How does a small protein hold on to a surface that is greasy in its folds and polar along its edge? The target here is a bacterial 3-oxoacyl-ACP reductase. At the site in question, the target's strand N9 to N16 offers backbone groups that want hydrogen-bonding partners. Beside it lie small, apolar helix residues: G45, L48, A49 and A52 on one side, A144, A145 and V148 on the other. Polar and charged groups, among them D12, H56 and R60, are scattered between.

Target sequence: MDKTLEQYNQIDILYNGAGIHDKYKTAGEVEEDEYEKLMAVNVKGPYLAAKAVIPHFLERGGGIIINVGSQASHVAGPGGSAYVTSKHAIKGFTKQLAYDYGQQGIRANLLAPGYIDTPMTEGIQDERLNDIPAGRAGKPEEVAALAVFLASDDSSYMHGTTVTMDGGWVVGR

The binder is a 78-residue minibinder. Its strand 2 pairs with the target strand, while its helices 1 and 3 cover the two apolar flanks.

Starting design: SEFEALVDAVAAADDDDVVEEPDDEDARFVPVSDDDDDVVRAVPFKVDGSSFVLLRRRNPASPRLRLNPRLLAEVLSQ

The two are predicted to dock like this:
Amino acid sequence: MDKTLEQYNQIDILYNGAGIHDKYKTAGEVEEDEYEKLMAVNVKGPYLAAKAVIPHFLERGGGIIINVGSQASHVAGPGGSAYVTSKHAIKGFTKQLAYDYGQQGIRANLLAPGYIDTPMTEGIQDERLNDIPAGRAGKPEEVAALAVFLASDDSSYMHGTTVTMDGGWVVGR
Amino acid sequence: SEFEALVDAVAAADDDDVVEEPDDEDARFVPVSDDDDDVVRAVPFKVDGSSFVLLRRRNPASPRLRLNPRLLAEVLSQ
């Protein structure tokens, strides 16, 4: 007899996708409370969500965590001091998750998108396109397709890595 | 914690249920697979400005997750 309740109520994936931006404020410009809020949203939130799912994943012997970084996880420039700091921090958190839990069936990886064409970014960005080898913004569907790959067994040997999806923006940096 | 309560509620809920969020909004299970059997559903939620998505498989014996990137993109972009 299978355990029907356990089979039907299985959480498989946590996707930590939210982030807020500091609008390019320098270390001298960002206010302490803005810095604290940005770090809480971009870093502490994903930590708390991961902390909440980890016992469930360990009990079932598996689970997938996808954290969302940024071009700002690699280099300065796509944001200000608080934003860039937060996106480097989530990269470190993702590596540590993979290090701590990989042998217990948890896979954690970082999805690092570049400029993605969203309602917030629509229609204004011609000069940014000159710096992108692909010559365009990425699409939300392209980000989702990478998330699908990271959630699948096709990526089963990927632990703690950063997957950059930025149209080539960082390769010349 | 709030996160633990939401995770536990998603794990315990039936597929037609909603998950109560602390800010009085309900989270719904959203289909994100191509499969006619609707084997994977997503639950987006938000806590203190942070947005998260949990994906849940109905049949844990299935060896593969069959996600639809278009449907998932709609969930992830909200």
């Amino acid at each position: 007899m299978d355990k029907t309740l356990e089979q039907y109520n299985q959480i498989d994936i946590l996707y930590n996708g939210a982030g807020i931006h500091d609008k390019y404020k320098t270390a001298g410009e960002v206010e302490e409370d803005e810095y604290e809020k940005l770090m809480a949203v971009n870093v502490k939130g994903p930590y708390l969500a991961a902390k909440a799912v980890i016992p469930h994943f360990l009990e079932r012997g598996g689970g997938i965590i996808i954290n969302v970084g940024s071009q700002a996880s690699h280099v300065a420039g796509p944001g200000g001091s608080a934003y860039v700091t937060s996106k480097h921090a989530i990269k470190g958190f993702t590596k540590q998750l993979a290090y701590d839990y990989g042998q217990q069936g948890i896979r954690a990886n970082l999805l690092a998108p570049g400029y993605i064409d969203t309602p917030m970014t629509e229609g204004i960005q011609d000069e940014r396109l000159n710096d992108i080898p692909a010559g365009r913004a990425g699409k939300p569907e392209e980000v989702a397709a990478l998330a699908v790959f990271l959630a699948s067994d096709d990526s089963s040997y990927m632990h703690g890595t950063t997957v950059t999806m930025d149209g080539g923006w960082v390769v010349g940096r | 914690s709030e996160f633990e309560a939401l995770v536990d509620a998603v794990a315990a809920a039936d597929d037609d249920d909603v998950v109560e969020e602390p800010d009085d909004e309900d989270a719904r299970f959203v289909p994100v697979s191509d499969d006619d059997d609707d084997v994977v559903r997503a639950v987006p939620f938000k806590v203190d400005g942070s947005s998260f998505v949990l994906l849940r498989r109905r049949n844990p014996a299935s060896p593969r997750l069959r996600l639809n990137p278009r449907l998932l993109a709609e969930v992830l972009s909200q």

Every structure and every binding effect described here is computed, and none has been measured in a laboratory. Each round changes the running best, which is replaced only when a variant is predicted to be better.

## Round 1

The edits are V7Y + A13L. In the binder's helix 1, V7 packs against the target's A52 and V53; A13, in a loop, only grazes N9. What happens when both side chains grow?

Result: The variant falls far behind in the prediction, and the starting design remains the running best. The model finds no reliable placement for it, so no new contacts can be read. Tyrosine may be too large for the space valine fills, though A13L could share the blame.

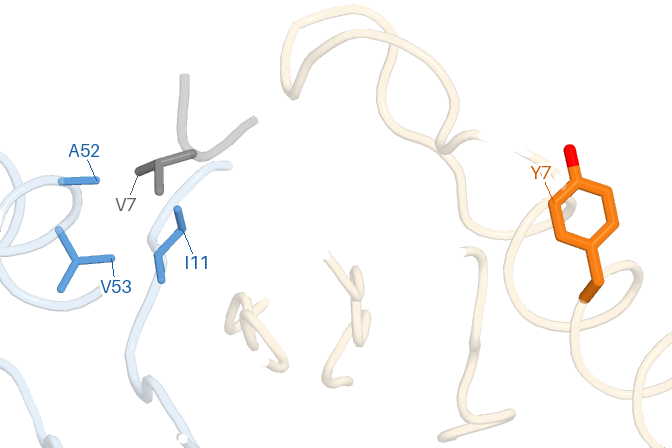
V7Y laid onto the earlier design's pose, with the old side chain gray, the new one orange, and the target's I11, A52 and V53 blue. The close-ups each come from a single predicted structure, whose polar contacts are dashed; the text goes by what most predictions agree on, which may be fewer bonds.

## Round 2

The edits are S50A + L55F + N68D. On strand 2, the side chain of S50 hydrogen-bonds to the backbone of the target's V41. L55 pairs with D12 and I13 through its backbone and packs on I13. N68 has no steady contact. How does the trio fare?

Result: Computed binding goes down sharply, and the running best stands. Again the model settles on no dependable pose. Alanine has no hydroxyl to replace serine's hydrogen bond, a likely cost, but the three effects cannot be separated.

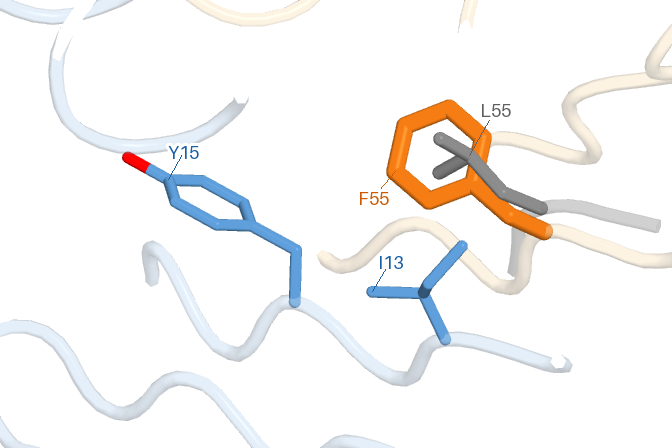
L55F beside the target's I13 and Y15.

## Round 3

The edits are V53I + P63A. V53, on strand 2, pairs backbone to backbone with the target's Y15 and packs on it; P63 lightly touches D153. Does a slightly larger side chain at 53 suit the strand?

Result: The pair underperforms in silico, so the running best is unchanged. Both edited positions keep their contacts. The losses are nearby: V10 and L54 no longer pack on I11, and L55 loses its backbone bond with D12. Isoleucine's extra bulk may disturb its neighbors, but the contacts don't prove it.

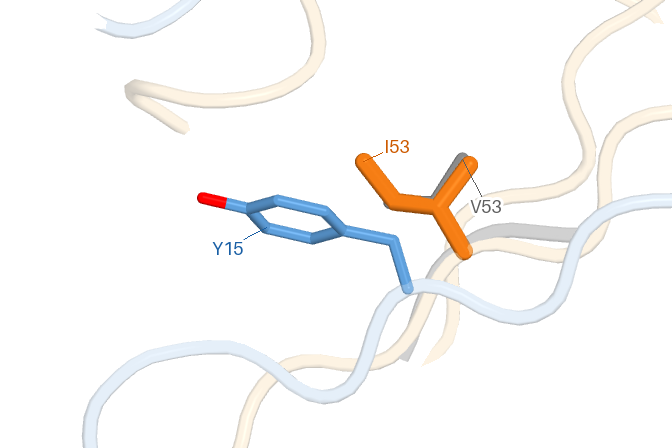
V53I beside the target's Y15.

## Round 4

The edits are F3Y + D15P + F29A + L55F. F3, in helix 1, packs on the target's G45, L48 and A49. L55 keeps its pairing and packing at D12 and I13. D15 and F29 touch nothing on the target steadily. What does the set do?

Result: It is predicted to weaken binding greatly, and nothing is carried forward. With no trustworthy pose, the contacts offer no explanation. L55F also appeared in round 2, but company in both rounds keeps it from being singled out.

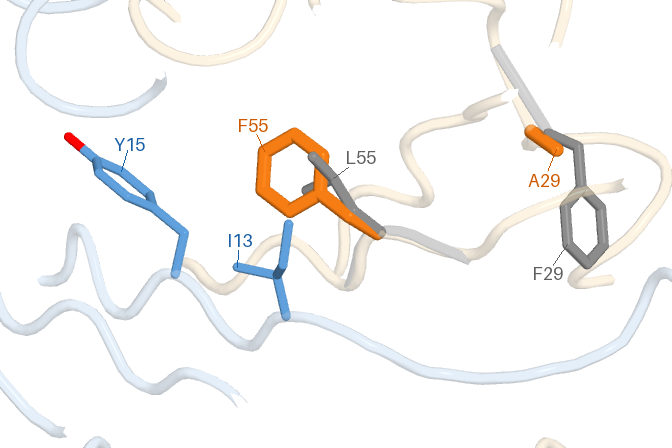
L55F and F29A, with the target's I13 and Y15.

## Round 5

The edits are E4T + A27G + L55M. E4, in helix 1, packs on the target's A52; A27 makes no steady contact; L55 is the strand residue at D12 and I13. What follows from a smaller, uncharged residue at 4 and a slimmer one at 55?

Result: The variant comes out ahead in the prediction and becomes the running best. M55 keeps all of L55's contacts, while T4 just grazes A52. P69 now packs on A144, although R56 leaves I11 and R57 loses its backbone pairing with Q10. Removing a charge beside apolar A52 may help.

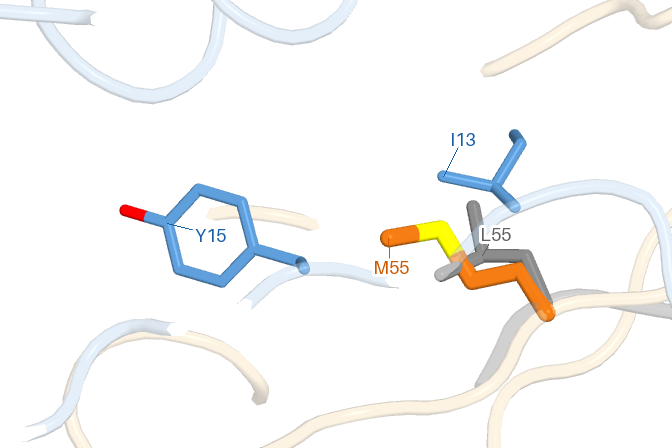
L55M beside the target's I13 and Y15.

## Round 6

The edits are F3L + T4F + V7F + R56N. F3 covers the target's G45, L48 and A49, T4 grazes A52, V7 packs on A52 and V53, and R56 packs on Q10. Can helix 1 rearrange its bulk this way?

Result: Computed binding drops a long way, and the running best stays. No pose is reliable. Two new phenylalanines near A52 may crowd that small-residue surface, but four edits at once leave the cause open.

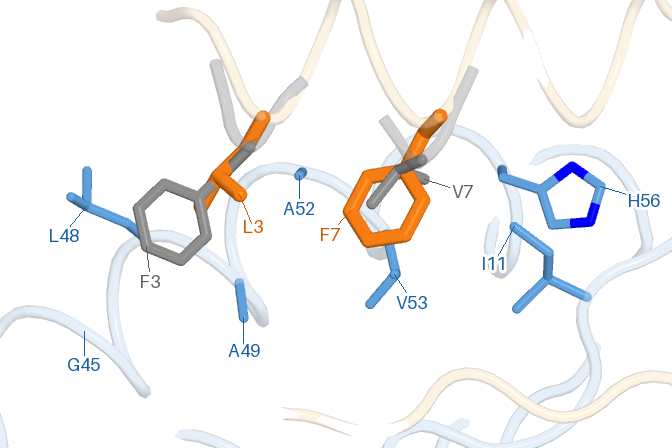
F3L and V7F near the target's I11, G45, L48, A49, A52, V53 and H56.

## Round 7

The edits are F3Y + R41L. F3 packs on the target's G45, L48 and A49; R41, on strand 1, has no steady contact. What does a hydroxyl on the ring change?

Result: This pair is predicted to strengthen binding and is carried forward. Y3 touches the same three residues. Elsewhere, S50 gains packing on V41 and R64 a salt bridge with D154, while R57 gives up its salt bridge with D12 and its uneasy closeness to R60. Tyrosine evidently preserves the aromatic packing; the contacts don't show which edit brings the gain.

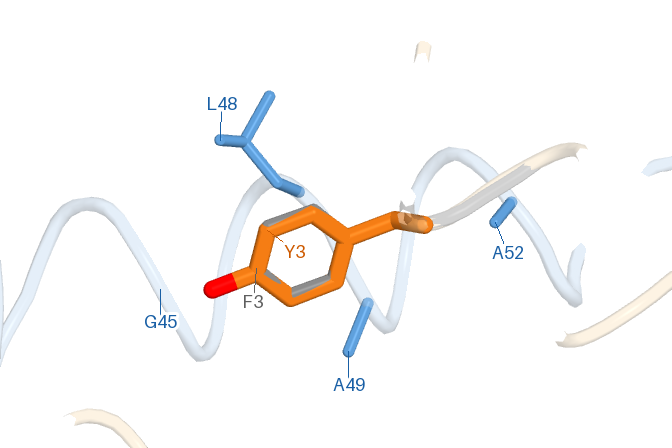
F3Y near the target's G45, L48, A49 and A52.

## Round 8

The edits are D8A + F29A + M55F. D8, in helix 1, hydrogen-bonds to the target's H56. F29 has no steady contact, and M55 sits at D12 and I13. What becomes of the interface?

Result: The variant lands far behind in the prediction, leaving the running best in place. F55 retains M55's contacts, but A8 reaches nothing and Y3 loses G45. Alanine cannot replace aspartate's polar contact, which may be part of the cost.

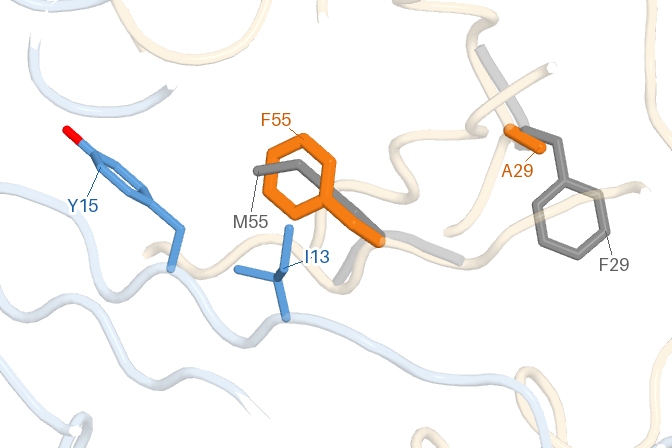
M55F and F29A, with the target's I13 and Y15.

## Round 9

The edits are A11L + E25S + D26L + S77Q. A11, in helix 1, packs on the target's I11. The other three, all in loops, have no steady contact. Is there room for more side chain at 11?

Result: The set outperforms the running best in silico and replaces it. L11 packs on Q10, I11 and H56, and its backbone hydrogen-bonds to N9. Q77 now packs on P140, and R57 regains its salt bridge with D12, again close to R60. Lost are Y3's contact with G45, D8's bond to H56 and R64's salt bridge. Leucine's larger apolar surface probably suits I11.

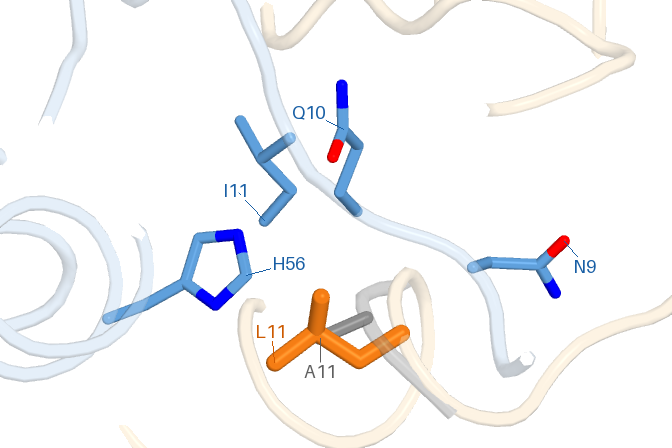
A11L near the target's N9, Q10, I11 and H56.

## Round 10

The edits are A13L + P69A + Q77E. A13's backbone now hydrogen-bonds to the target's N9; P69, in helix 3, packs on A144, A145 and V148; Q77 packs on P140. Do these positions tolerate change?

Result: Computed binding is roughly level, so the running best is kept. L13 loses the bond to N9, A69 loses V148, and E77 still packs on P140. Alanine's smaller size fits the lost contact, but the overall cost is negligible.

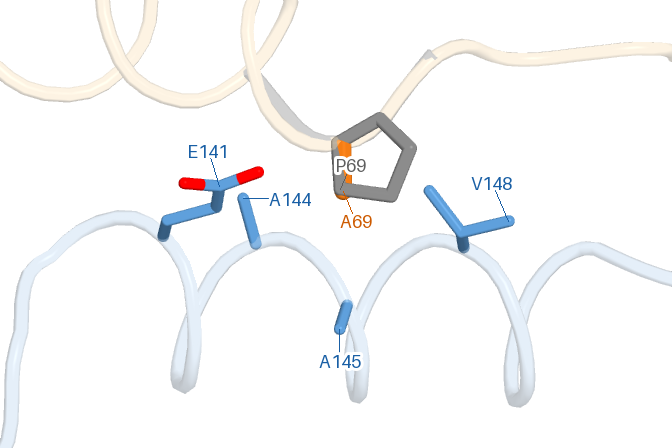
P69A near the target's E141, A144, A145 and V148.

## Round 11

The edits are L11A + D15E. L11 packs on the target's Q10, I11 and H56, with a backbone bond to N9; D15 has no steady contact. How much does the leucine matter here?

Result: The prediction barely moves, and the running best stays. A11 still packs on I11 and pairs by backbone with Q10. D8 recovers its bond to H56 and V7 packs there too, while A13 loses N9 and L54 loses I11. These gains may offset the smaller side chain.

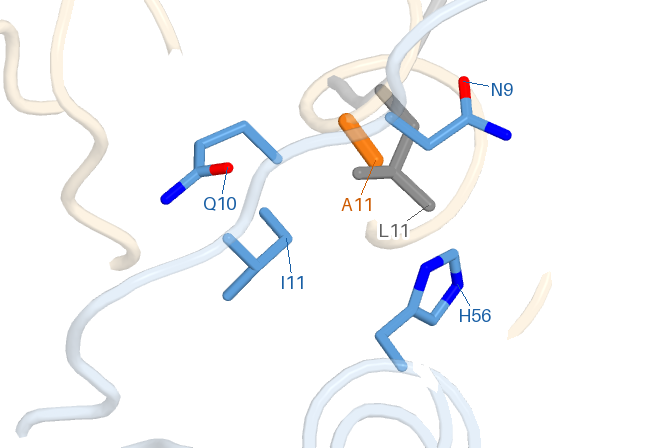
L11A near the target's N9, Q10, I11 and H56.

## Round 12

The edits are D8E + V39P + R56L. R56, on strand 2, packs on the target's N9; D8 and V39 currently have no steady contact. What does an apolar side chain do at 56?

Result: The variant comes out ahead in the prediction and is the new running best. L56 packs on both N9 and I11. V10's backbone bonds to N9, R58 also hydrogen-bonds there, and R57 pairs with Q10. In exchange, L11 leaves Q10, S50 stops packing on V41, and S51 loses its pairing with A18. Leucine likely suits apolar I11 better than arginine does, though D8E and V39P may contribute.

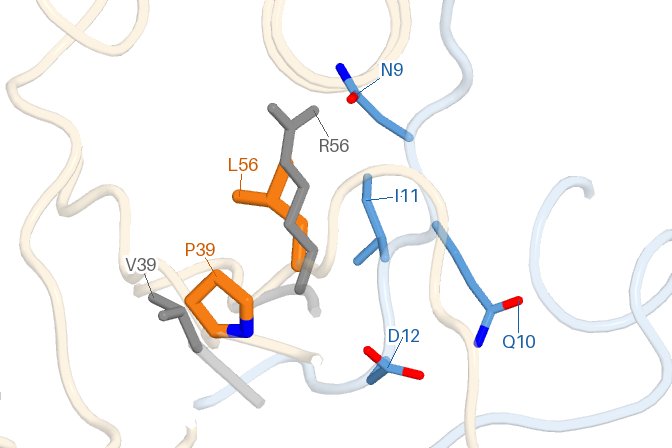
R56L and V39P, with the target's N9, Q10, I11 and D12.

## Round 13

The edits are L11A + F29A. L11 packs on the target's I11 and H56 and bonds to N9 through its backbone; F29 still has no steady contact. Does trimming both matter?

Result: Computed binding falls heavily, and the running best remains. A11 only brushes N9, I11 and H56, and P60 loses Y8, despite gains by S51 at A18 and V53 at Y15. The lost apolar surface at 11 is a plausible cause, with F29A's share unknown.

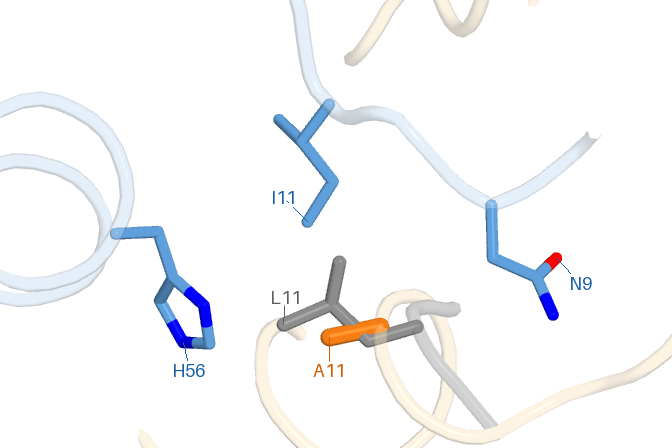
L11A near the target's N9, I11 and H56.

## Round 14

The edits are T4D + L11A + L56R. T4 grazes the target's A52, L11 packs on I11 and H56, and L56 packs on N9 and I11. What if charge returns and leucine leaves?

Result: The trio trails in the prediction, so it is set aside. D4 still grazes A52, A11 keeps only I11, and R56 only N9. The bonds from V10 and R58 to N9 vanish, as does R57's pairing with Q10, though S50, S51 and R57 make other contacts. Less apolar cover over I11 may explain the loss.

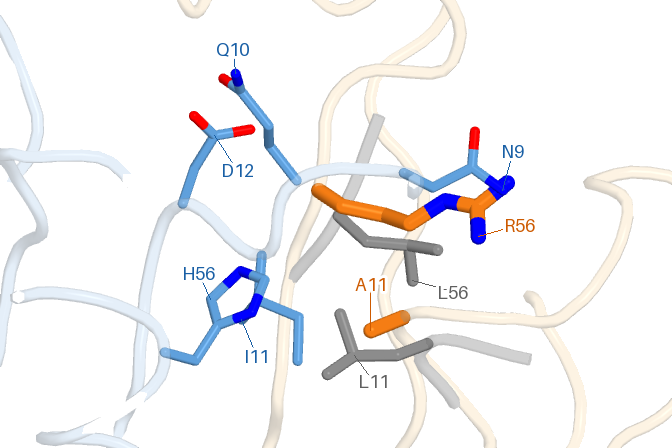
L11A and L56R near the target's N9, Q10, I11, D12 and H56.

## Round 15

The edits are L11A + R58L + R64E. L11 covers the target's I11 and H56, R58 hydrogen-bonds to N9, and R64 grazes D153. Can this end of the interface do without its arginines?

Result: It is predicted to bind much more weakly, and the running best holds. A11 keeps just a backbone pairing with N9; L58 and E64 touch nothing steadily. N59 also loses contacts with Q7 and Y8. Leucine's side chain cannot hydrogen-bond to N9, a likely part of the problem.

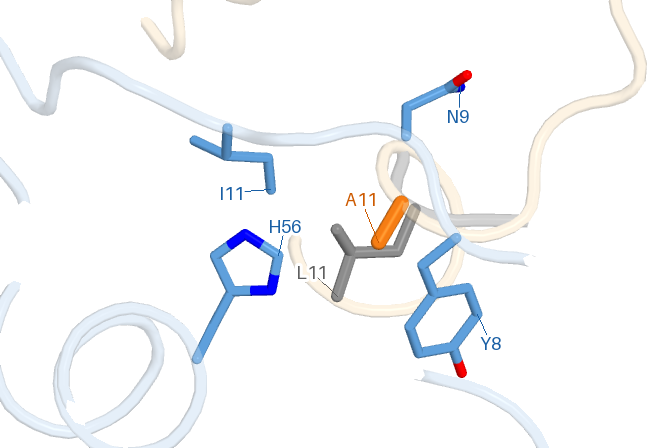
L11A near the target's Y8, N9, I11 and H56.

## Round 16

The edits are F52W + R64S + L67F + L76Y. F52 packs on the target's L14, N16 and A49, L67 on V148, and L76 on Y15 and A144; R64 grazes D153. Is there space for larger rings?

Result: The variant drops far behind in silico and is not kept. The model gives no dependable pose. Three side chains grow at once, so crowding is a reasonable suspicion, but no single edit can be named.

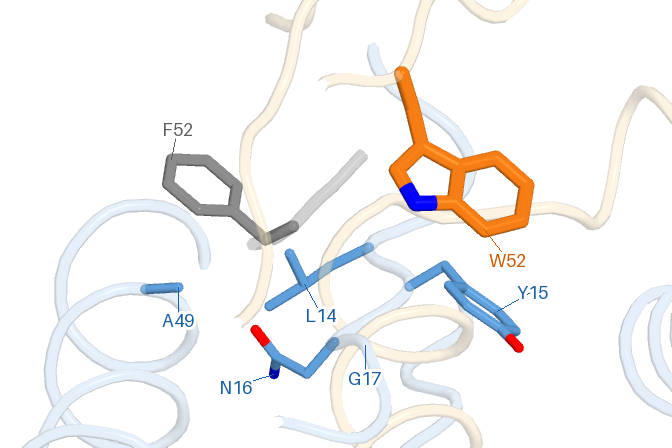
F52W laid onto the earlier design's pose, near the target's L14, Y15, N16, G17 and A49.

## Round 17

The edits are L56R + E74P. L56 packs on the target's N9 and I11; E74, in helix 3, has no steady contact. What do arginine on the strand and proline in the helix do?

Result: Computed binding goes down by a large margin, and the running best is retained. R56 keeps N9 but loses I11, and the bonds of V10 and R58 to N9 and of R57 to Q10 disappear, as in round 14. Proline tends to disrupt helices, so E74P may add harm that the contacts don't show.

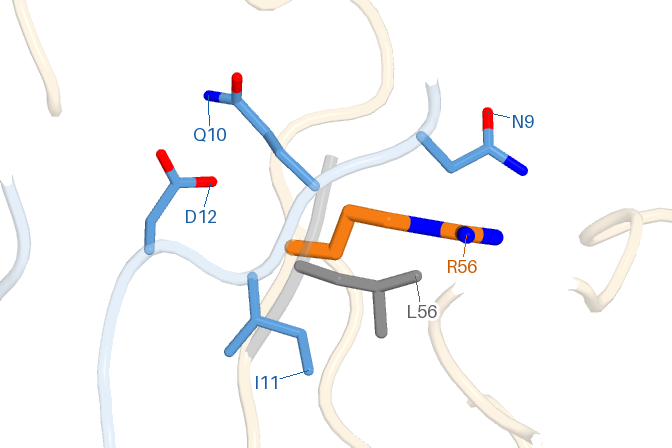
L56R near the target's N9, Q10, I11 and D12.

## Round 18

The edits are T4D + L11A + V47L. T4 grazes the target's A52, L11 packs on I11 and H56, and V47, on strand 1, has no steady contact. Does the binder keep its place?

Result: No: the pose shifts, and the variant is predicted to be far weaker than the running best, which stays. D4 and A11 reach nothing, L47 just grazes L48, Y3 leaves A49, and V7 leaves A52 and V53. Losing leucine's apolar surface may loosen helix 1, but the edits cannot be untangled.

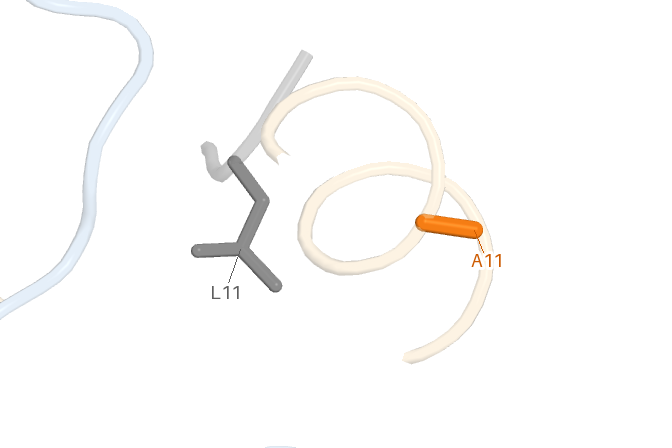
L11A, with the old binder laid onto the new pose; no target residue is close enough to be drawn.

## The overall best

The variant from round 12 finishes as the best design, predicted to be far better than the start.

Final design: SEYTALVEAVLAADDDDVVEEPDDSLGRFVPVSDDDDDPVLAVPFKVDGSSFVLMLRRNPASPRLRLNPRLLAEVLQQ

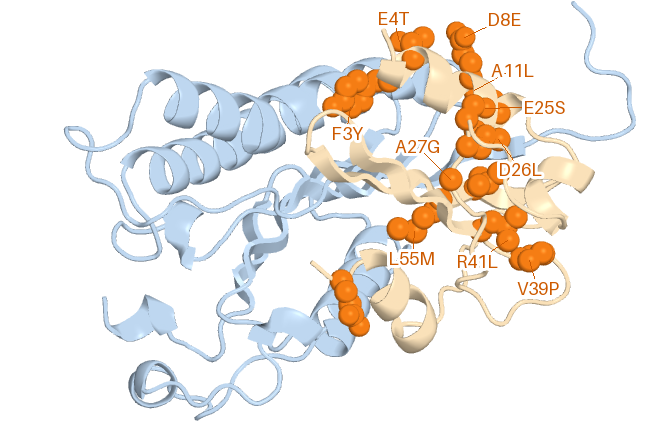
The whole final complex, target pale blue and binder pale orange, with side chains that differ from the start as orange spheres.

## What this target wants from a binder

The predictions favor a binder strand that pairs with the target's N9 to Y15, with apolar side chains over I11, I13 and L14. At 55, methionine belongs to a winning set, while phenylalanine appears only in losing ones. At 56, leucine reaches I11; both returns to arginine lose, always with company. F52 and V53 look best left alone, since tryptophan and isoleucine each sit in losing sets.

On helix 1, the favored pattern is an aromatic at 3 over L48 and A49, a small uncharged residue at 4, and valine at 7 against A52 and V53. Larger rings at 7 fail in both sets that include them. Leucine at 11 is the better bet over I11 and H56: L11A is neutral once, then appears only in losing sets after R56L arrives.

Polar groups earn their place where they have partners: S50 at V41's backbone, R57 at D12, R58 at N9. R57 itself is never tested. On helix 3, small and apolar residues suit A144, A145 and V148, and P69 tolerates alanine in a set that comes out level.

Best avoided are added bulk against the small helix residues, charge near A52, and proline within helix 3. F29 deserves caution too: it touches nothing on the target, yet every set with F29A loses badly. Most of these lessons come from combined edits, so they are leads for single-edit tests rather than settled rules.